# Side-chain changes in a minibinder against a bacterial DUF6573 family protein

A tryptophan in a helix, flanked by acidic residues and a pair of arginines, marked the site on the target, a bacterial DUF6573 family protein. The binder was a helical miniprotein of 70 residues. All structures and outcomes were computed, and none was measured experimentally.

Target sequence: MQQPEHPNNLFGEPIHVYARAQAIADGNLIDVSDTAREAGFHIPVALTAAAWSDCVAWSNEDSQRQVQQDEAGRLWDVLWMASLAARRAPGAETVLFSLYRVPRGGRAVRPRRTTLRLIVGPGDDAAPVITILTPYED

Starting binder sequence: MTVEEIFEIFKATGNFPRFARLVIREFKAGELTPEEAEELIRLVRAEGQDEDDLELVRENVNEAAEERAR

Predicted complex (target, then binder):
């Protein structure tokens, strides 16, 4: 697991924004733009590690313990519901949406509802990008 | 896959996002015509599927069709 970038840069700026490219390299954001394009998004999309862990992550051990699934299908469910929510709120910079997924880690075998947030904001080059995160993240 | 096969998967699973993906992918692969994609949309509408979901499938199919025409 990559450590967060040091808070000070060479010029001593304590509030330097942590670059999106570095967050992806560190695994704090997971770039899902190719699958998102399939769901109708036309700009880059990433999930935070927390959103990935809650809604997408699924190992062979999880399948053996709970129910047979894979990460590709779980990711698609997230991105379809995100796309639908974005379509219903054109121009909004932040949107909440719900989906059903089997919670990882327990013994549940049936989907349960959870909520994620979609934020549209500037990427590293100022062009718009989408981040999907849990509603309790900044 | 055929119209019937895709619709039976939807009925068995109740999972609209994955049905939508199957329709879009089969259309892009040339395995469904525009008429067959509309038939699938009509079938799941009869099952009570939300109109916003159906329209999102149409938009993705239409976009794919436009990309092929280039």
């Amino acid at each position: 697991m990559q450590q967060p970038e040091h808070p000070n840069n060479l010029f001593g700026e304590p509030i330097h924004v942590y670059a999106r490219a570095q967050a992806i390299a560190d695994g704090n954001l997971i770039d899902v733009s190719d699958t998102a394009r399939e769901a109708g998004f036309h700009i880059p999309v990433a999930l935070t590690a927390a959103a990935w862990s809650d809604c997408v992550a699924w190992s062979n051990e999880d399948s053996q313990r709970q129910v047979q699934q894979d990460e590709a299908g779980r990711l698609w469910d997230v991105l379809w519901m995100a796309s639908l929510a974005a379509r219903r709120a054109p121009g909004a910079e932040t949107v909440l949406f719900s989906l059903y997924r089997v919670p990882r880690g327990g013994r549940a075998v049936r989907p349960r509802r959870t909520t994620l947030r979609l934020i549209v904001g500037p990427g590293d080059d100022a062009a718009p990008v989408i981040t999907i995160l849990t509603p309790y993240e900044d | 896959m055929t119209v019937e096969e895709i619709f039976e998967i939807f009925k068995a699973t109740g999972n609209f996002p994955r049905f939508a993906r199957l329709v879009i992918r089969e259309f892009k692969a040339g395995e469904l015509t525009p008429e067959e994609a509309e038939e699938l949309i009509r079938l799941v509408r009869a099952e009570g599927q939300d109109e916003d979901d159906l329209e999102l499938v149409r938009e993705n199919v239409n976009e794919a069709a436009e990309e092929r025409a280039r």

In the starting model, this tryptophan, W80, was surrounded by binder residues F16, P17, A20 and I24 from helix 2 and D53, L56 and V57 from helix 4. Binder arginines paired with target E38 and D77, and binder carboxylates with target R87 and R88. Each variant was made from, and compared with, the best design so far, called the template.

(1) D52Q+N60Q left predicted binding essentially unchanged. Binder position 52 traded a salt bridge with target R88 for a hydrogen bond, while the longer Q60 reached the backbone of target E38. Binder R21 lost its salt bridge to E38, so gains and losses may have cancelled. The starting design remained the template.

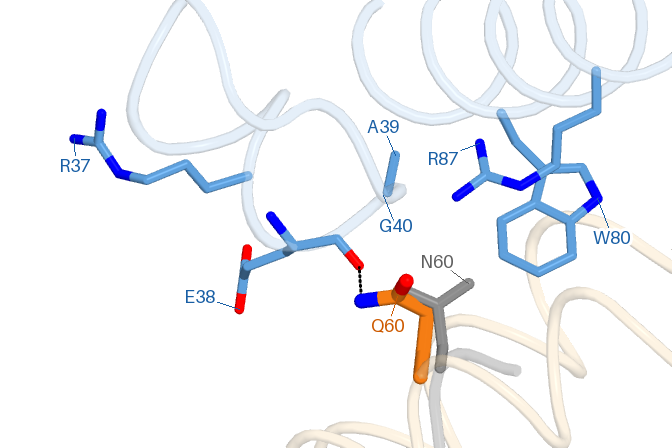
N60Q near target E38, A39, G40 and W80, with the old side chain in gray, the new one in orange and target residues in blue. Throughout, dashed lines are the polar contacts of just the one model drawn; the text follows the consensus of the predictions, so the two can differ.

(2) R18K+D53A was predicted to be harmless, though it brought no gain and was not kept. Binder K18 gave up the arginine's contacts with target G73 and D77. A53 could not hydrogen-bond to target W80 and rested against L84 instead. Neither set of polar contacts appeared essential.

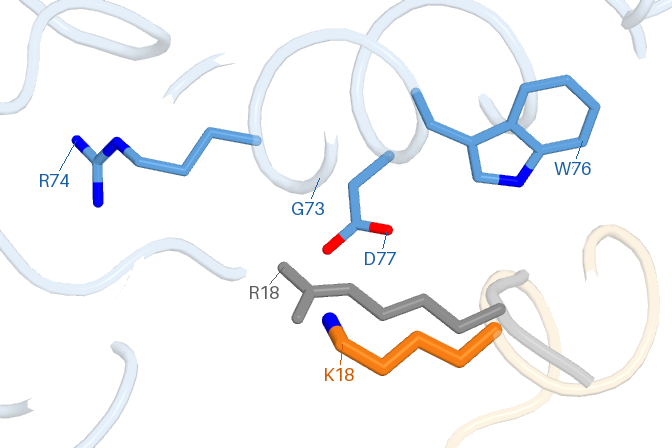
R18K beside target G73, W76 and D77.

(3) A20R+I24Y ranked far lower, and the binder could not be placed reliably. Both original helix 2 residues had lain against target W80. Larger, more polar side chains probably left too little room for its ring, although either change could have been responsible.

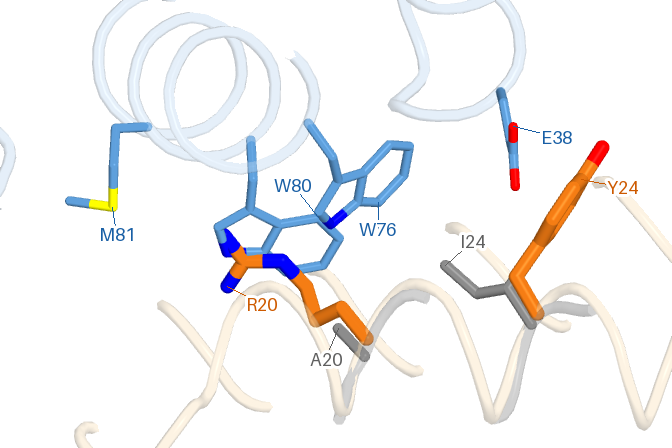
A20R+I24Y overlaid on the template's pose, with target E38, W76, W80 and M81.

(4) With R18Q+R21V, the design was far less likely to bind, by the model, and no dependable complex emerged. The binder arginines had formed salt bridges with target D77 and E38, and R21 had also covered target W76. Removing both charges while shortening residue 21 may have left helix 2 poorly anchored.

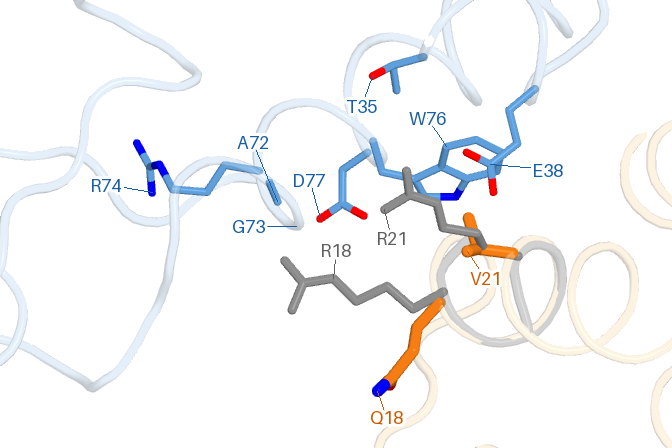
R18Q+R21V superimposed on the template's pose, near target E38, G73, W76 and D77.

(5) D53S+V57D was predicted to be very harmful, leaving the binding arrangement uncertain. Binder D53 had hydrogen-bonded to target W80, and V57 had given that ring a nonpolar surface. Since alanine at 53 was tolerated in variant 2, a charge at 57 was the likelier cause.

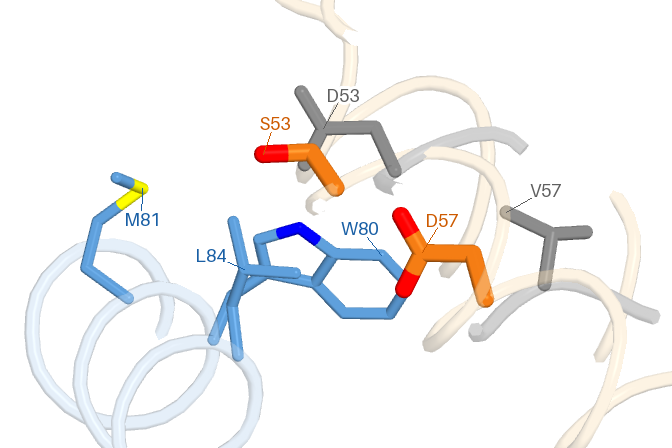
D53S+V57D placed on the template's pose, with target W80, M81 and L84.

(6) E36D+D53E improved predicted binding and became the template. Binder E53, longer by one methylene, lay against target L84 in place of the former hydrogen bond to W80. Residue 36, in helix 3, had no lasting target contact in either form. The added nonpolar contact plausibly explained the gain, but the changes were not tested separately.

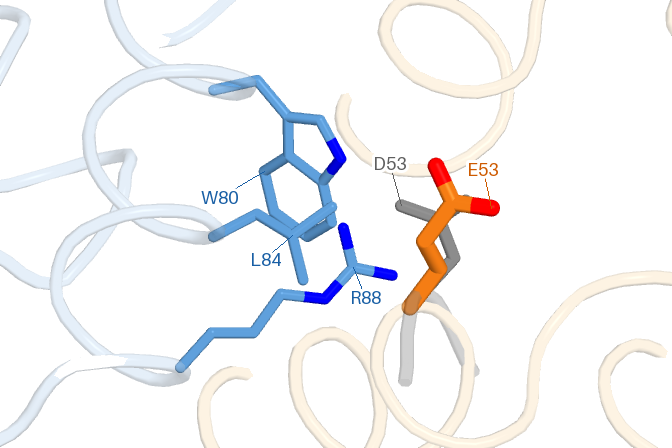
D53E among target W80, L84 and R88.

(7) L56V+V57W was far inferior by the score. The shorter binder V56 still met target W80, L84 and R87 but no longer reached S83. W57, despite its bulk, only grazed the W80 ring that valine had supported. Both replacements were hydrophobic, suggesting that shape mattered here as well.

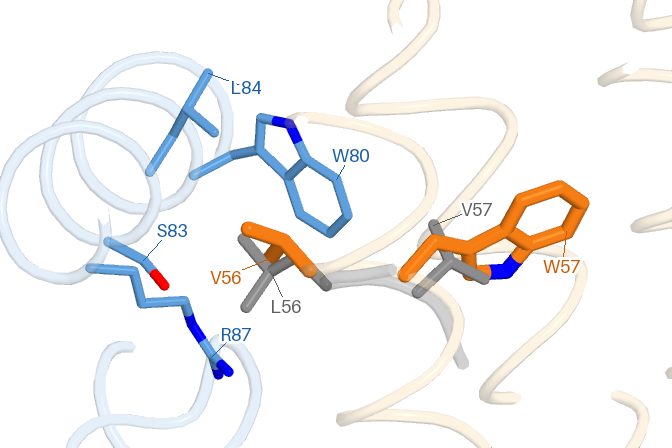
L56V+V57W facing target W80, S83, L84 and R87.

(8) R25F+L56E sharply reduced predicted binding and gave no trustworthy pose. Phenylalanine could not reproduce the salt bridge from binder R25 to target E38. Glutamate brought a charge to where L56 had nestled between target W80 and L84, probably at a high cost in lost hydration.

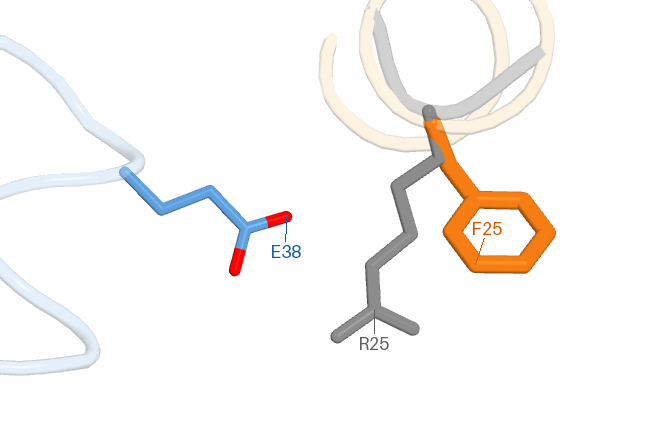
R25F mapped onto the template's pose, next to target E38.

(9) R21W+L56Y ranked far below the template, with no credible placement on the target. Binder R21 had contacted target E38 and W76, and L56 had fitted along the helix from W80 to R87. Bulky, rigid rings may have crowded either location.

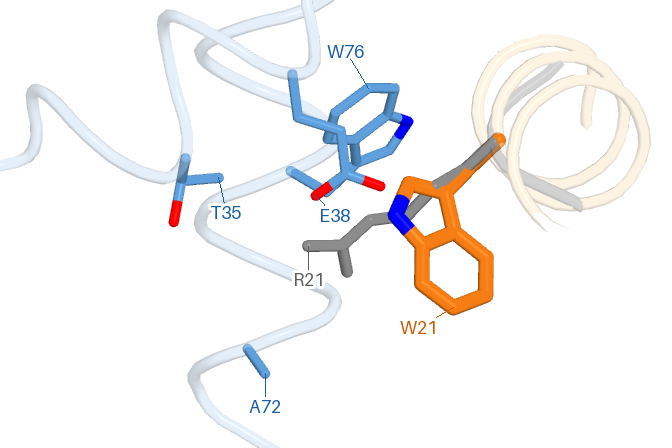
R21W overlaid on the template's pose, with target T35, E38, A72 and W76.

(10) R21H+R25S was predicted to be harmful. Binder H21 stayed against target W76, but S25 made no steady contact, and both salt bridges to target E38 disappeared. Binder R18 also released target G73 and D77. That release had been tolerated in variant 2, so leaving E38 unpaired seemed the better explanation.

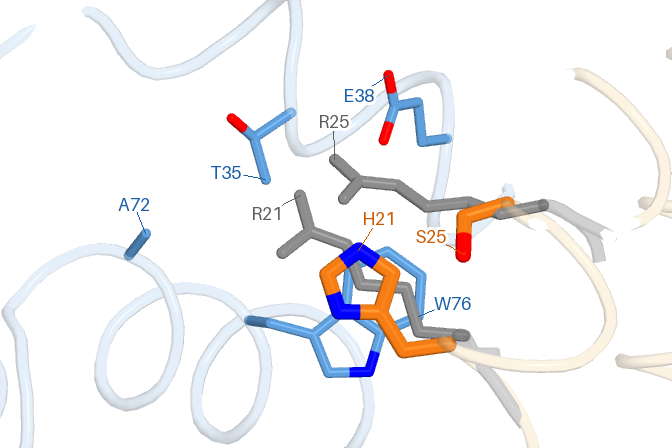
R21H+R25S near target E38 and W76.

(11) Predicted binding was greatly reduced by V57G+E59A. Binder G57 scarcely reached target W80, and A59 lacked the glutamate's salt bridge to target R87. Glycine removes the nonpolar side chain and tends to destabilize helices, either of which could have contributed. A new hydrogen bond from binder E53 to W80 did not compensate.

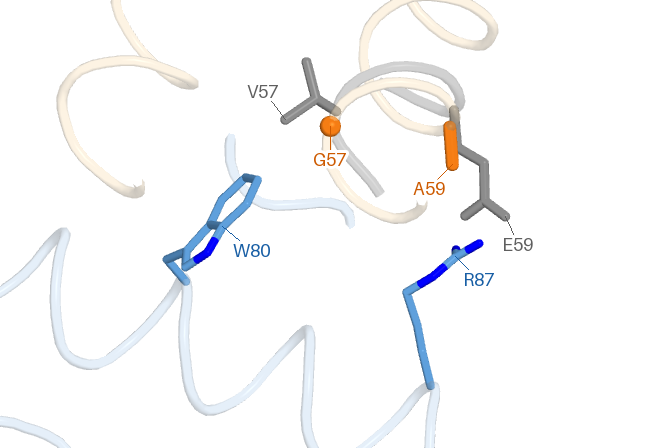
V57G+E59A opposite target W80 and R87.

(12) E55R+E63H was inferior by the score. Binder E55 had leaned on target R87, whereas R55 found no stable partner, possibly because the like charges repelled. Residue 63 only brushed target H42 both before and after, so its contacts offered little explanation.

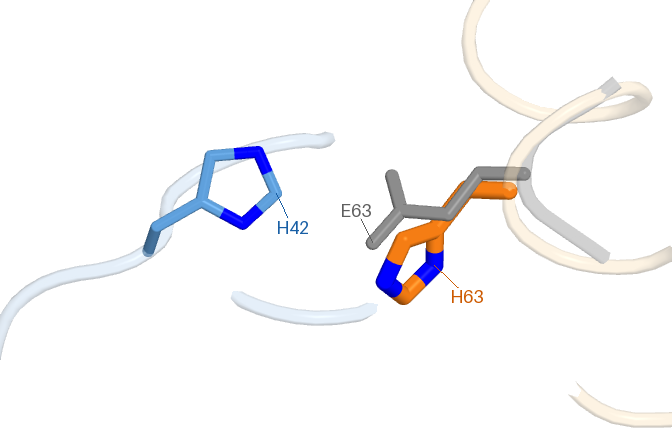
E63H beside target H42.

(13) V44A+E59S ranked higher, and both changes entered the template. Binder S59 gave up the salt bridge to target R87, E55 also eased away from R87, and E53 gained a hydrogen bond to target W80. Residue 44, in helix 3, stayed outside the interface. The contacts did not clearly explain the gain, but the salt bridge appeared dispensable, pointing to V57G as the main liability in variant 11.

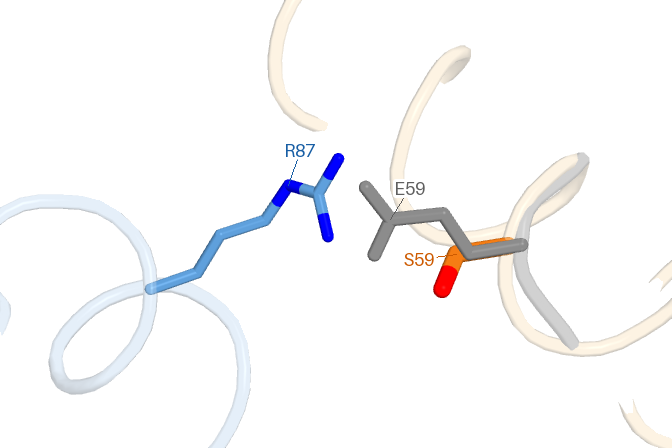
E59S next to target R87.

(14) E26N+N60I was predicted to be helpful and was carried forward. Binder N60 had only skimmed the target, whereas I60 settled against target A39 and G40, where a helix gives way to a loop. Such small residues leave a surface that a nonpolar side chain can cover. Residue 26 made no steady contact, making I60 the likelier, though unproven, source of the gain.

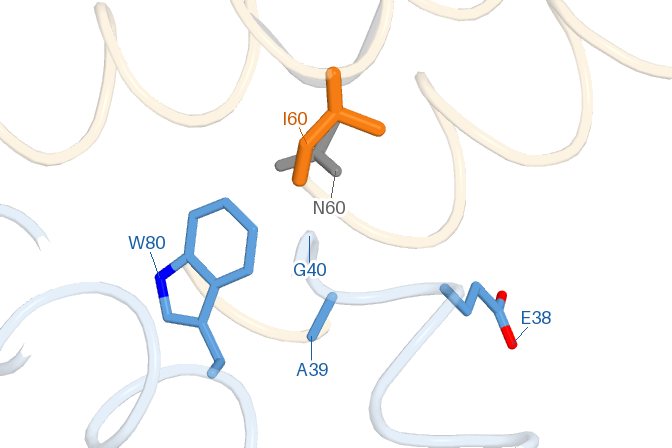
N60I with target E38, A39, G40 and W80.

(15) I9K+E47M ranked about level with the template and was not adopted. These binder positions, in helices 1 and 3, engaged the target neither before nor after. Binder R18 regained contacts with target G73 and D77 without evident benefit, again suggesting a minor role for them.

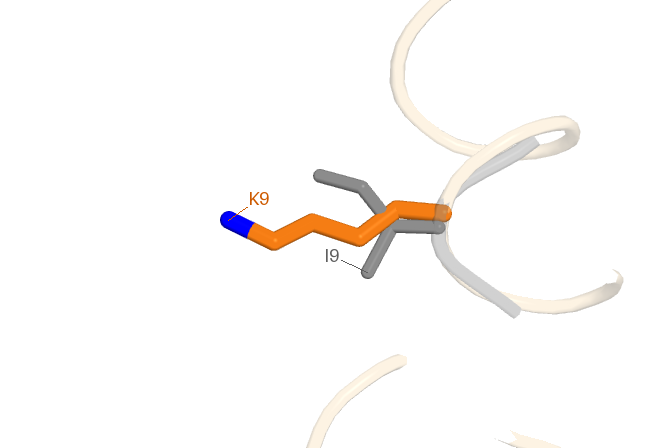
I9K on the binder, with no target residue close enough to be drawn.

(16) E55Q+L56F made the design less likely to bind, by the model. Binder residue 55 remained at the fringe of target R87, and F56 touched the same target residues as leucine had. However, binder E53 lost its hydrogen bond to target W80, and I60 exchanged target A39 for W80. The larger ring may have disturbed its neighbors.

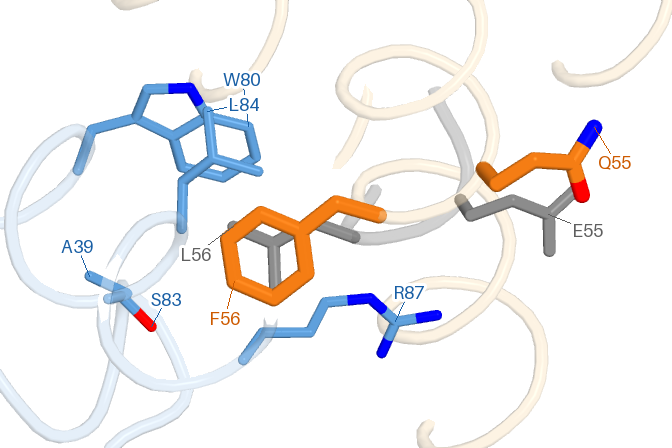
E55Q+L56F alongside target W80, S83, L84 and R87.

(17) F16M+R21Y was predicted to be neutral, and the template was retained. Binder M16 lost the contact with target W80, and Y21 kept target W76 but not the salt bridge to E38. Binder E63 also lost its hydrogen bond to target H42. New packing of binder I24 on W76, and of E53 and I60 on W80, may have offset these losses.

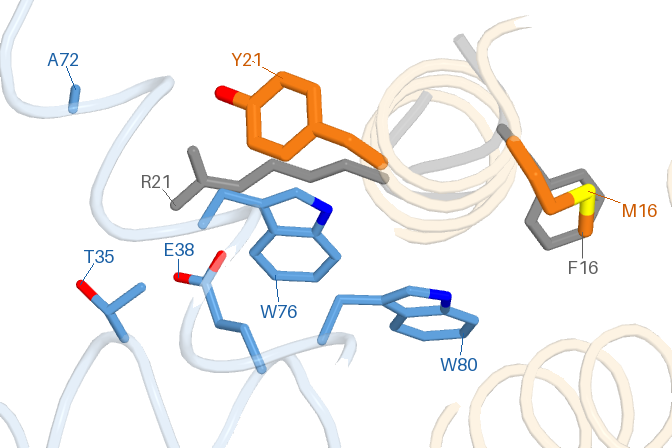
F16M+R21Y near target E38, W76 and W80.

The best design was variant 14, which carried E26N+E36D+V44A+D53E+E59S+N60I. It ranked far higher than the starting design, and its interface was predicted with confidence.

Final binder sequence: MTVEEIFEIFKATGNFPRFARLVIRNFKAGELTPEDAEELIRLARAEGQDEDELELVRSIVNEAAEERAR

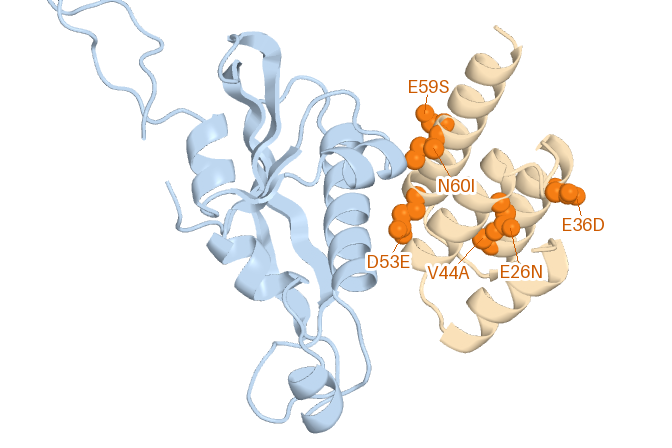
The whole final complex, with the target in pale blue, the binder in pale orange and side chains that differ from the start as orange spheres.

Overall, the predictions favored a snug nonpolar enclosure of target W80, built from binder F16, P17, A20, L56 and V57, of which F16 appeared replaceable. Leucine at 56 and valine at 57 seemed especially well suited, since every variant altering either ranked lower, although always alongside a second change. The higher-ranked designs added a glutamate at 53, reaching target W80 and L84, and an isoleucine at 60, covering target A39 and G40.

Around this core, the predictions favored a side chain at binder position 21 that could lie on target W76, such as arginine or tyrosine, and an arginine at 21 or 25 to pair with target E38. Binder D50 and D52 remained paired with target R88, and E63 with H42, whereas salt bridges to target D77 and R87 appeared optional and serine sufficed at 59. Changes to avoid, judged from the pairs tried, were a negative charge or a different size at 56 or 57, added bulk at 20 and 24 together, loss of both partners of E38, and probably a positive charge facing R87.